An aspartate on a loop of LptE, the LPS-assembly lipoprotein from Halomonadaceae, faces a cluster of side chains from the nanobody studied here. Every structure and binding effect described below comes from computation, and none has been measured.

Target sequence: MKRRSFISRALILLAATTLLAGCGFQLRGVGDTALDVPAVALSSPSGELRDAVAQALQGAGASLEDDAPLRVNLDEEQIRETRLTQGSSGNQQRRLTLTVPFSVQRSEDNAYLLDQQTLEASTNLTVDNDNLLSQDELRNEALASLRQEAARQLVDRLRALETP

Starting nanobody: EVQLLESGGGEVQPGGSLRLSCAASGFAVELYAVHWYRQAPGKQREWVSTILSLGIQLYASSVKGRFTISRDNAKNTLYLQMSSLRAEDTAVYYCAKRVRGPFVPGDALYWGQGTLVTVKP

Here is the predicted structure of the unmutated complex.
Amino acid sequence: MKRRSFISRALILLAATTLLAGCGFQLRGVGDTALDVPAVALSSPSGELRDAVAQALQGAGASLEDDAPLRVNLDEEQIRETRLTQGSSGNQQRRLTLTVPFSVQRSEDNAYLLDQQTLEASTNLTVDNDNLLSQDELRNEALASLRQEAARQLVDRLRALETP
Amino acid sequence: EVQLLESGGGEVQPGGSLRLSCAASGFAVELYAVHWYRQAPGKQREWVSTILSLGIQLYASSVKGRFTISRDNAKNTLYLQMSSLRAEDTAVYYCAKRVRGPFVPGDALYWGQGTLVTVKP
Repeated sequence: MKRRSFISRALILLAATTLLAGCGFQLRGVGDTALDVPAVALSSPSGELRDAVAQALQGAGASLEDDAPLRVNLDEEQIRETRLTQGSSGNQQRRLTLTVPFSVQRSEDNAYLLDQQTLEASTNLTVDNDNLLSQDELRNEALASLRQEAARQLVDRLRALETP
Repeated sequence: EVQLLESGGGEVQPGGSLRLSCAASGFAVELYAVHWYRQAPGKQREWVSTILSLGIQLYASSVKGRFTISRDNAKNTLYLQMSSLRAEDTAVYYCAKRVRGPFVPGDALYWGQGTLVTVKP
């Protein structure tokens, strides 16, 4: 029985409509990024990082279930900001670094498949020292981007468990 | 071309054992995750077990401790050893591998033809 052609037709039509909506690339994966595991349990503090990771896992084809065969444990995100430029006037450059400690366990025996690991993402921003309101907005946008990048790295780390 | 051929199904009494085989061609079983799924009459397809390329074995909670997935890389064959079988294990069992490609949905799978397992009183 050729289940692939029926499923492919239905999913192609559905994927086309979602791409036209202009969503980010947290869609259920185009085959190159997909995970082989069917489900993942996610243990994480609530917040924007958890939401980004949940979306990335689901976009890679894994459902989020408490009784899943793999459990991803995220610790609290850590944010560090470093000044890159000298002086006090005009545009200033800063580096914003997000670090997330994490581990992955096999649920059946709690064996650590990845232990004492870290997701790390950085970006530079240019801020106007004379406009404090825009600094907060730029920082928040940068953090959202770093959380999405950390989520992509987590999916990649899970894929590395599936294939060498 | 990927092909998957299941065998080893049959009738068994409750508490009995069976070993299913899946002969694979078109890919090397040690380089990809390979899966067992099952479908009982009138039910949705259900994931049963996976062996990842690195040899990590994963099981659905409903079969944990009773089923063992393995592979023989020299024979390019996947196995499912089933023990302590129950009536609810009655299903057609399929082995599966993910279809990869730039225009393929991420949940698309190659399937075998299936092998029927019946657990009778």

Numbering runs sequentially along each chain and follows no antibody scheme. The aspartate, target Asp36, meets the binder's CDR1 and CDR3 loops, while CDR2 lies against target Leu161 to Pro164, Arg106 and Glu108. Each mutant is built on and compared with the baseline, the best design so far.

Problem. Binder Leu54 rests on target Leu161 and Pro164, and binder Pro102 grazes target Val30. Binder Arg100 forms a salt bridge with target Asp36 and hydrogen bonds to the backbone of target Gly31 and Ala34. What does Leu54Ile+Arg100Tyr+Pro102Asn do?

Solution. Predicted binding is reduced, and the nanobody cannot be placed reliably. Losing the arginine's bonds is a plausible cause, though the three changes cannot be separated.

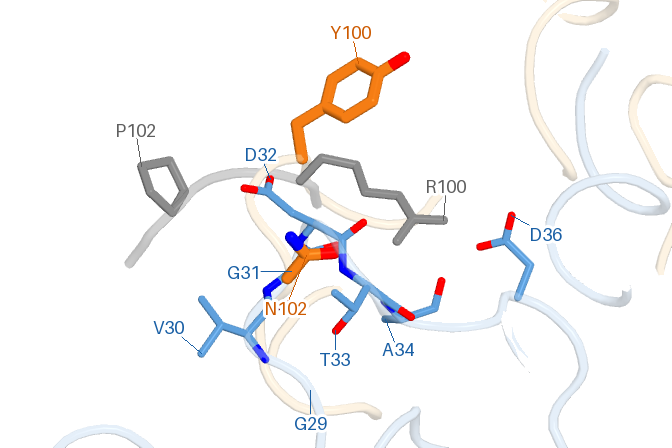
Arg100Tyr+Pro102Asn near target Val30, Gly31, Ala34 and Asp36, with old side chains gray, new ones orange and target residues blue. In every panel, a dashed line is a polar contact in that particular model; the text goes by what most predictions agree on, which may be fewer bonds.

Problem. Binder His35 lies against target Asp36. How does His35Leu fare?

Solution. It scores far below the baseline, with no dependable binding geometry. Leucine probably makes a poor neighbor for a carboxylate that needs polar surroundings.

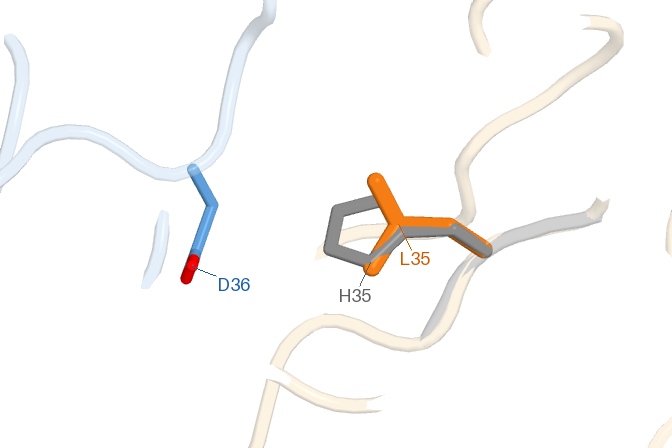
His35Leu beside target Asp36.

Problem. Binder Arg98 pairs its charge with target Asp36 and hydrogen bonds to the backbone of target Leu35. What follows from Arg98Tyr?

Solution. Computed binding drops sharply, and the arrangement of the complex becomes uncertain. The large, rigid ring may be unable to aim a polar group at the aspartate.

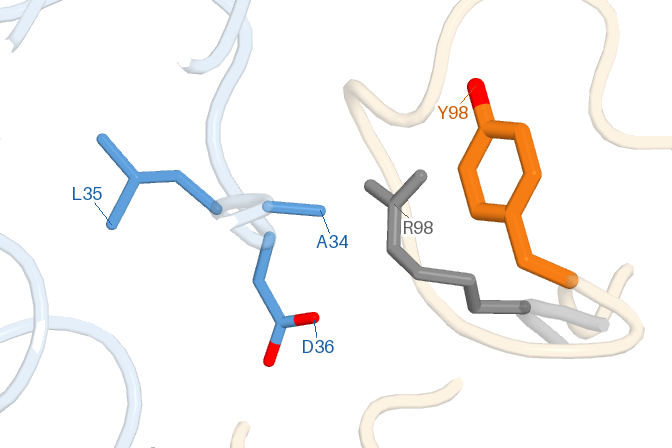
Arg98Tyr with target Ala34, Leu35 and Asp36.

Problem. Binder Leu52 sits against target Glu162. What is the effect of Leu52Asn?

Solution. It is predicted to be strongly deleterious, and no convincing complex emerges. Leucine may cover the glutamate's nonpolar stem in a way asparagine cannot.

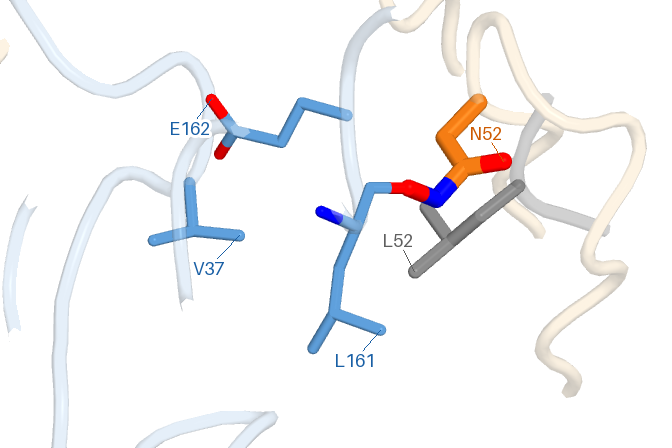
Leu52Asn with target Val37, Leu161 and Glu162.

Problem. Binder Gln57 only brushes target Arg106 and Glu108. Where does Gln57Trp rank?

Solution. It scores above the baseline and is carried forward. The tryptophan lies against both residues and makes a backbone hydrogen bond with target Arg106, while binder Ile56 gains contact with target Leu161. The broad ring likely gives the two long side chains a surface to rest on.

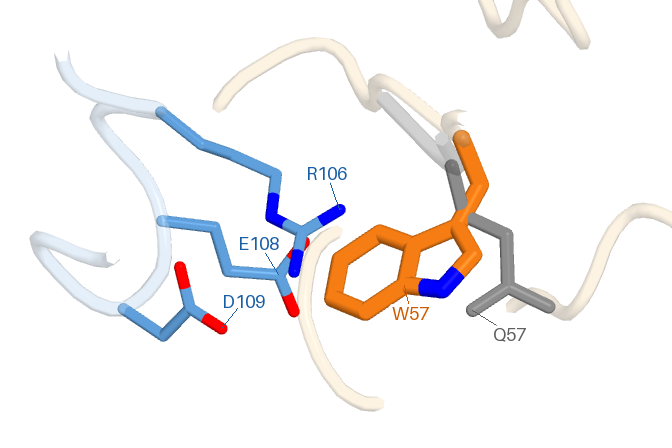
Gln57Trp with target Arg106, Glu108 and Asp109.

Problem. Binder Leu31 skims target Thr163. Binder Leu52 touches target Glu162, whose backbone hydrogen bonds to that of binder Ser53. What happens with Leu31Ser+Leu52Arg+Ser53Val?

Solution. Predicted binding is much weaker, with no trustworthy placement. Losing Leu52 may contribute, given the asparagine result, but no change is isolated here.

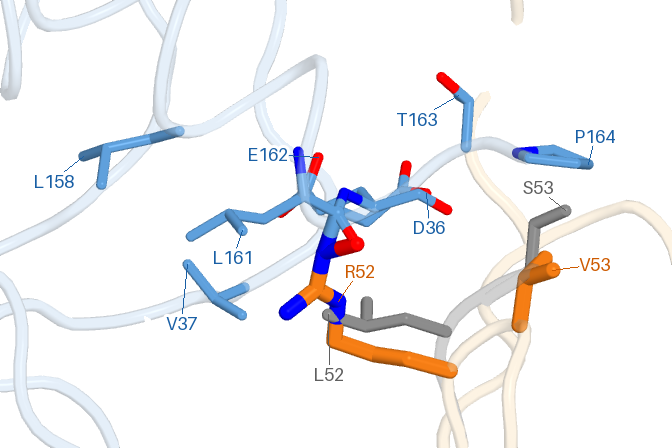
Leu52Arg+Ser53Val near target Asp36 and Leu161 to Pro164.

Problem. Binder Arg100 still links target Gly31, Ala34 and Asp36. What does Arg100Asp do?

Solution. Computed binding goes down. The new aspartate finds no lasting partner, and the nanobody shifts. Binder Val104 and Gly106 lose backbone bonds to target Gly31 and Gly29, while binder Phe103 meets target Ala60 and Gly61. Putting a negative charge in place of the salt bridge probably unsettles the loop.

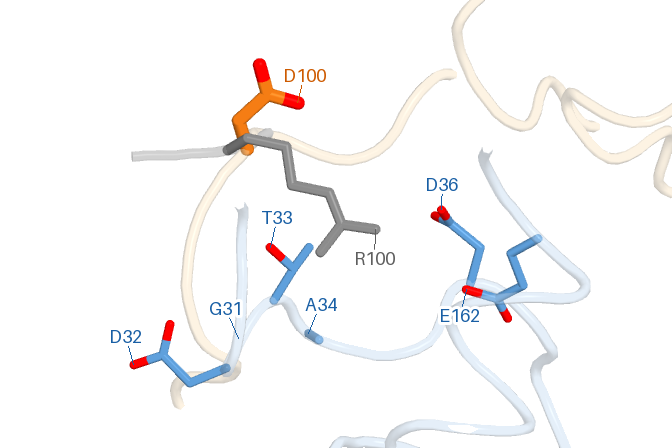
Arg100Asp with target Gly31, Asp32, Ala34 and Asp36.

Problem. Binder Gly106 shares a backbone hydrogen bond with target Gly29. How does Gly106Leu compare?

Solution. Predicted binding is improved, and this mutant becomes the baseline. The leucine settles against target Ala60 and Gly61. These small residues seem to leave room for nonpolar contact that outweighs the former bond.

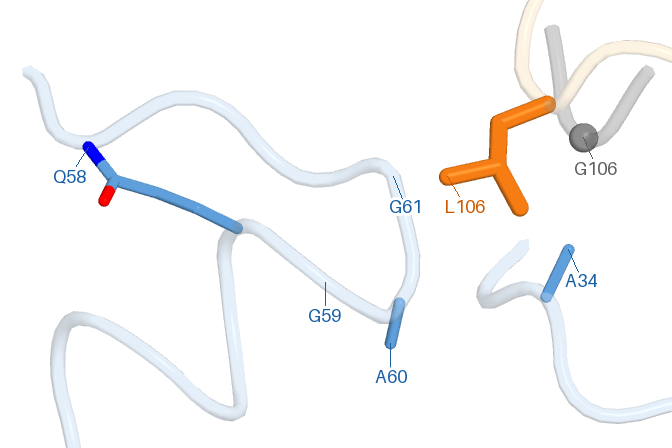
Gly106Leu with target Ala34, Ala60 and Gly61.

Problem. Binder Ser53 bonds to the backbone of target Glu162 and touches target Thr163. Binder Leu54 contacts target Leu161, Thr163 and Pro164, and binder Tyr59 leans on target Glu108. What comes of Ser53Gly+Leu54Asn+Tyr59Phe?

Solution. The combination is predicted to be beneficial, and all three changes are kept. Gly53 retains the backbone bond and Phe59 the glutamate contact, although binder Lys64 loses its hydrogen bond to target Glu108. Binder Asn54 touches target Thr163 and hydrogen bonds to the backbone of target Leu161. That new bond may help, but the credit belongs to the set.

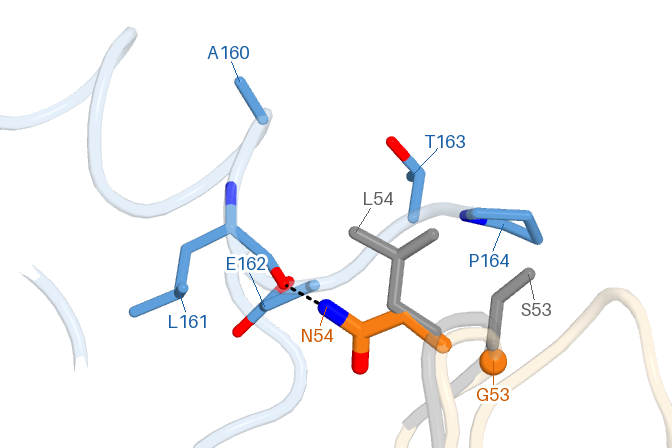
Ser53Gly+Leu54Asn along target Ala160 to Pro164.

Problem. Binder Leu31 now just reaches target Pro164. Does Leu31Met alter the prediction?

Solution. Predicted binding is essentially unchanged, so leucine stays. Methionine meets the proline more fully, but this contact apparently adds little.

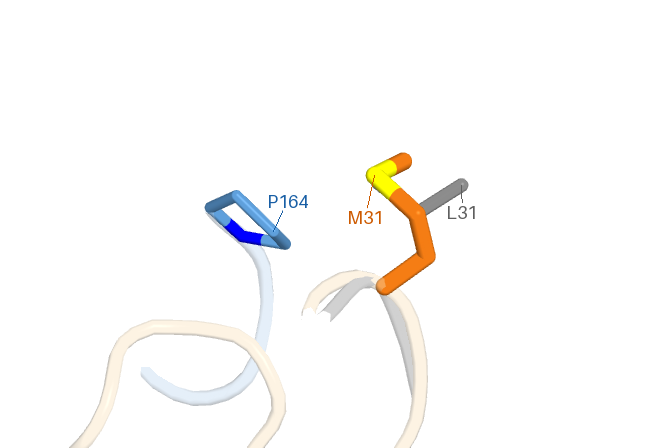
Leu31Met beside target Pro164.

Problem. Binder Asn54 bonds to target Leu161, while binder Arg98 and Arg100 hold target Asp36 and the nearby backbone. How does Asn54Met+Arg98Leu+Arg100Tyr fare?

Solution. It scores far below the baseline. The methionine lies along target Leu161, Thr163 and Pro164, and the leucine against target Arg28 and Asp36. The tyrosine touches target Asp32 and hydrogen bonds to target Asp36. Together these contacts presumably cannot replace both salt bridges and the bonds to the backbone.

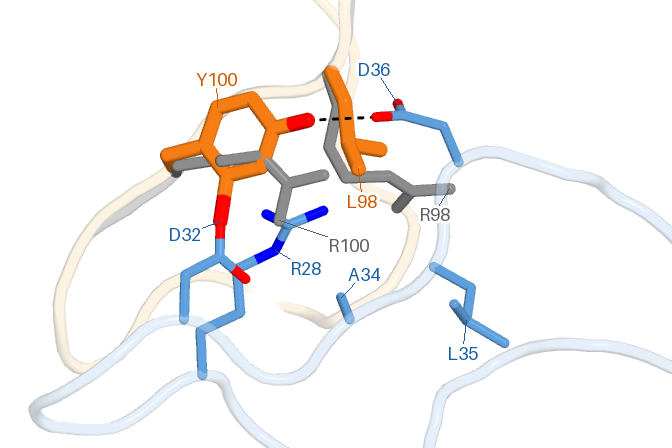
Arg98Leu+Arg100Tyr with target Arg28, Asp32 and Asp36.

Problem. Binder Gly53 bonds to target Glu162, binder Phe59 touches target Glu108, and binder Arg100 engages the target's Asp36 loop. What does Gly53Met+Phe59Leu+Arg100Lys do?

Solution. Predicted binding is weaker. Met53 keeps the backbone bond and reaches target Thr163 and Pro164, Leu59 keeps the glutamate contact, and binder Asn54 gains a bond to the backbone of target Thr163. The lysine, however, only grazes target Asp32. It lacks arginine's fan of hydrogen bond donors, making it the likeliest cause, though it is not tested alone.

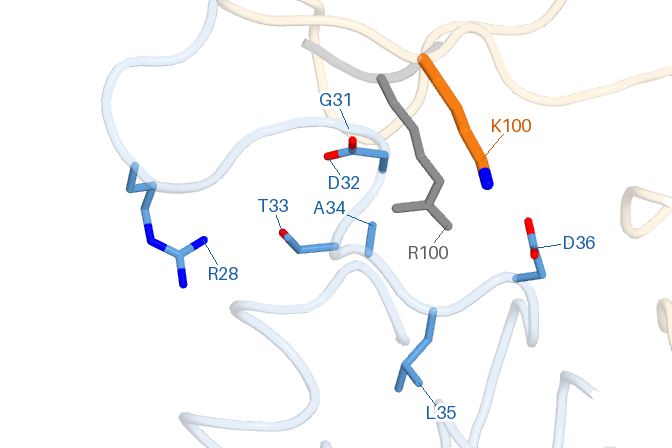
Arg100Lys with target Gly31, Asp32, Ala34 and Asp36.

Problem. Binder Leu52 remains against target Glu162. What about Leu52His?

Solution. Predicted binding is reduced. Histidine still touches the glutamate, but binder Gly53 loses its backbone bond there, while binder Asn54 gains one to target Thr163. The polar ring may nudge CDR2 out of alignment.

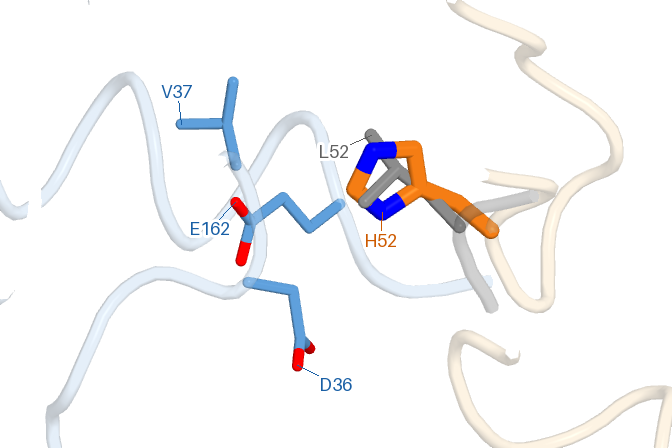
Leu52His with target Asp36, Val37 and Glu162.

Problem. Binder Ala33 touches target Asp36. What is the effect of Ala33Ile?

Solution. Computed binding falls steeply. Isoleucine contacts target Asp36 and Glu162, and binder Arg98 adds contacts with that aspartate. However, binder Asn54, Ile56 and Leu58 lose their respective contacts with target Thr163, Leu161 and Val37. The extra bulk probably wedges CDR2 away.

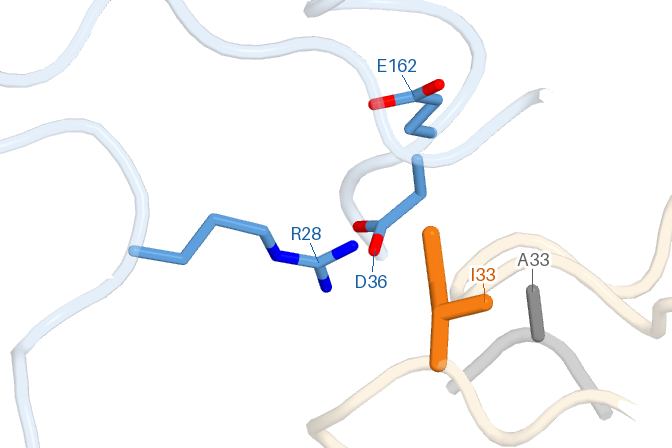
Ala33Ile with target Arg28, Asp36 and Glu162.

Problem. Binder Arg98 touches target Ala34, bonds to target Leu35 and pairs with target Asp36. Where does Arg98His rank?

Solution. It is predicted to be neutral, and arginine is retained. Histidine touches and hydrogen bonds to target Asp36, while binder Arg100 moves a backbone bond from target Ala34 to Leu35. A well-fitting polar partner apparently can stand in for this salt bridge.

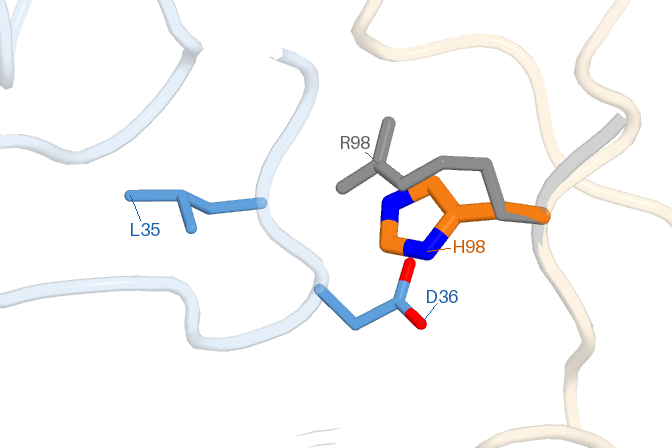
Arg98His with target Leu35 and Asp36.

Problem. Binder Pro102 makes only glancing contact with target Gly29. What does Pro102Phe do?

Solution. It scores about level with the baseline and is not adopted. The ring merely brushes target Val30 and Asp32, probably too lightly to matter.

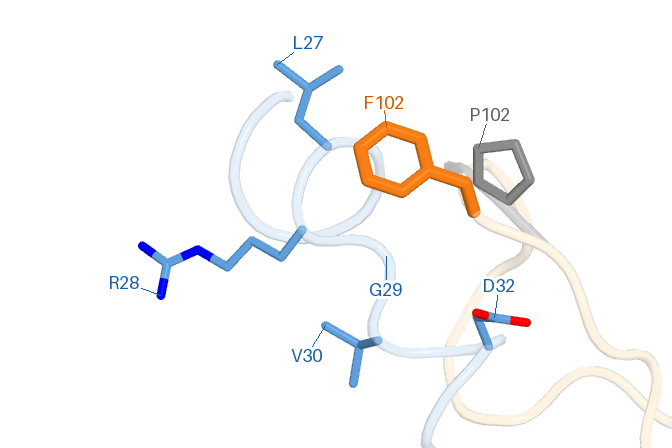
Pro102Phe with target Gly29, Val30 and Asp32.

Problem. With binder Pro102 still skimming target Gly29, how does Pro102Arg compare?

Solution. Computed binding hardly moves, and proline stays. The arginine comes near the like charge of target Arg28, and the contacts do not explain why this is tolerated.

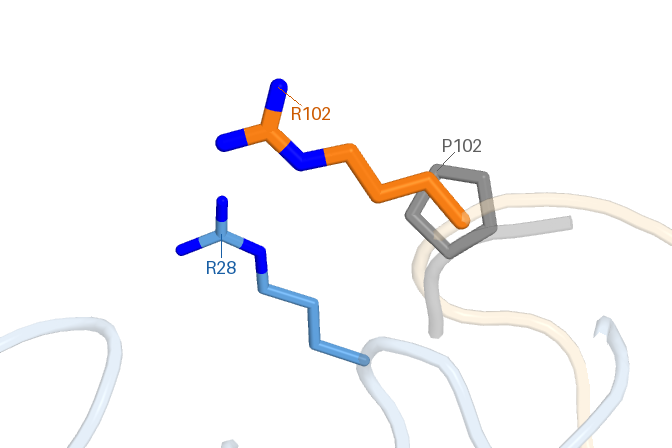
Pro102Arg near target Arg28.

The best design carries Ser53Gly+Leu54Asn+Gln57Trp+Tyr59Phe+Gly106Leu. Its predicted binding is far stronger than that of the starting nanobody, and its interface is modelled with confidence.

Final sequence: EVQLLESGGGEVQPGGSLRLSCAASGFAVELYAVHWYRQAPGKQREWVSTILGNGIWLFASSVKGRFTISRDNAKNTLYLQMSSLRAEDTAVYYCAKRVRGPFVPLDALYWGQGTLVTVKP

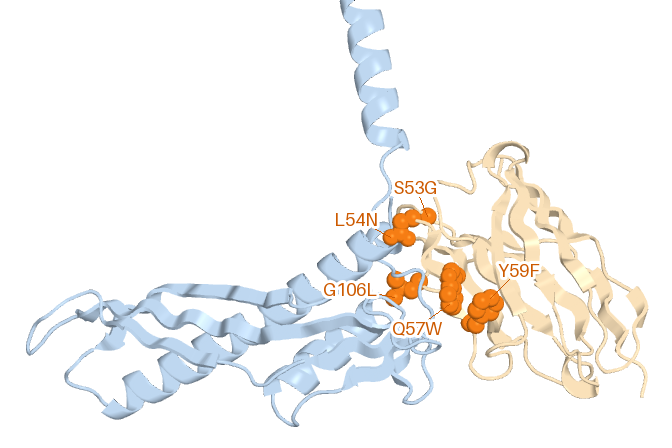
The final complex, with the target pale blue, the binder pale orange and side chains that differ from the start as orange spheres.

The predictions favor a binder that gives target Asp36 polar partners without crowding it. On the nanobody, that means arginine at 100, arginine or histidine at 98, histidine at 35 and a small alanine at 33. Along target Leu161 to Thr163, they favor a nonpolar leucine at binder position 52 and hydrogen bonds to the target backbone from binder Gly53 and Asn54, whose benefit is seen only together with Phe59. Larger side chains are favored where there appears to be room: binder Trp57 against target Arg106 and Glu108, and binder Leu106 against target Ala34, Ala60 and Gly61.

Binder positions 31 and 102 show little preference among the single changes tried. The computed results argue against bulk at 33, leucine at 35, polar replacements at 52, tyrosine at 98 and giving up the arginine at 100.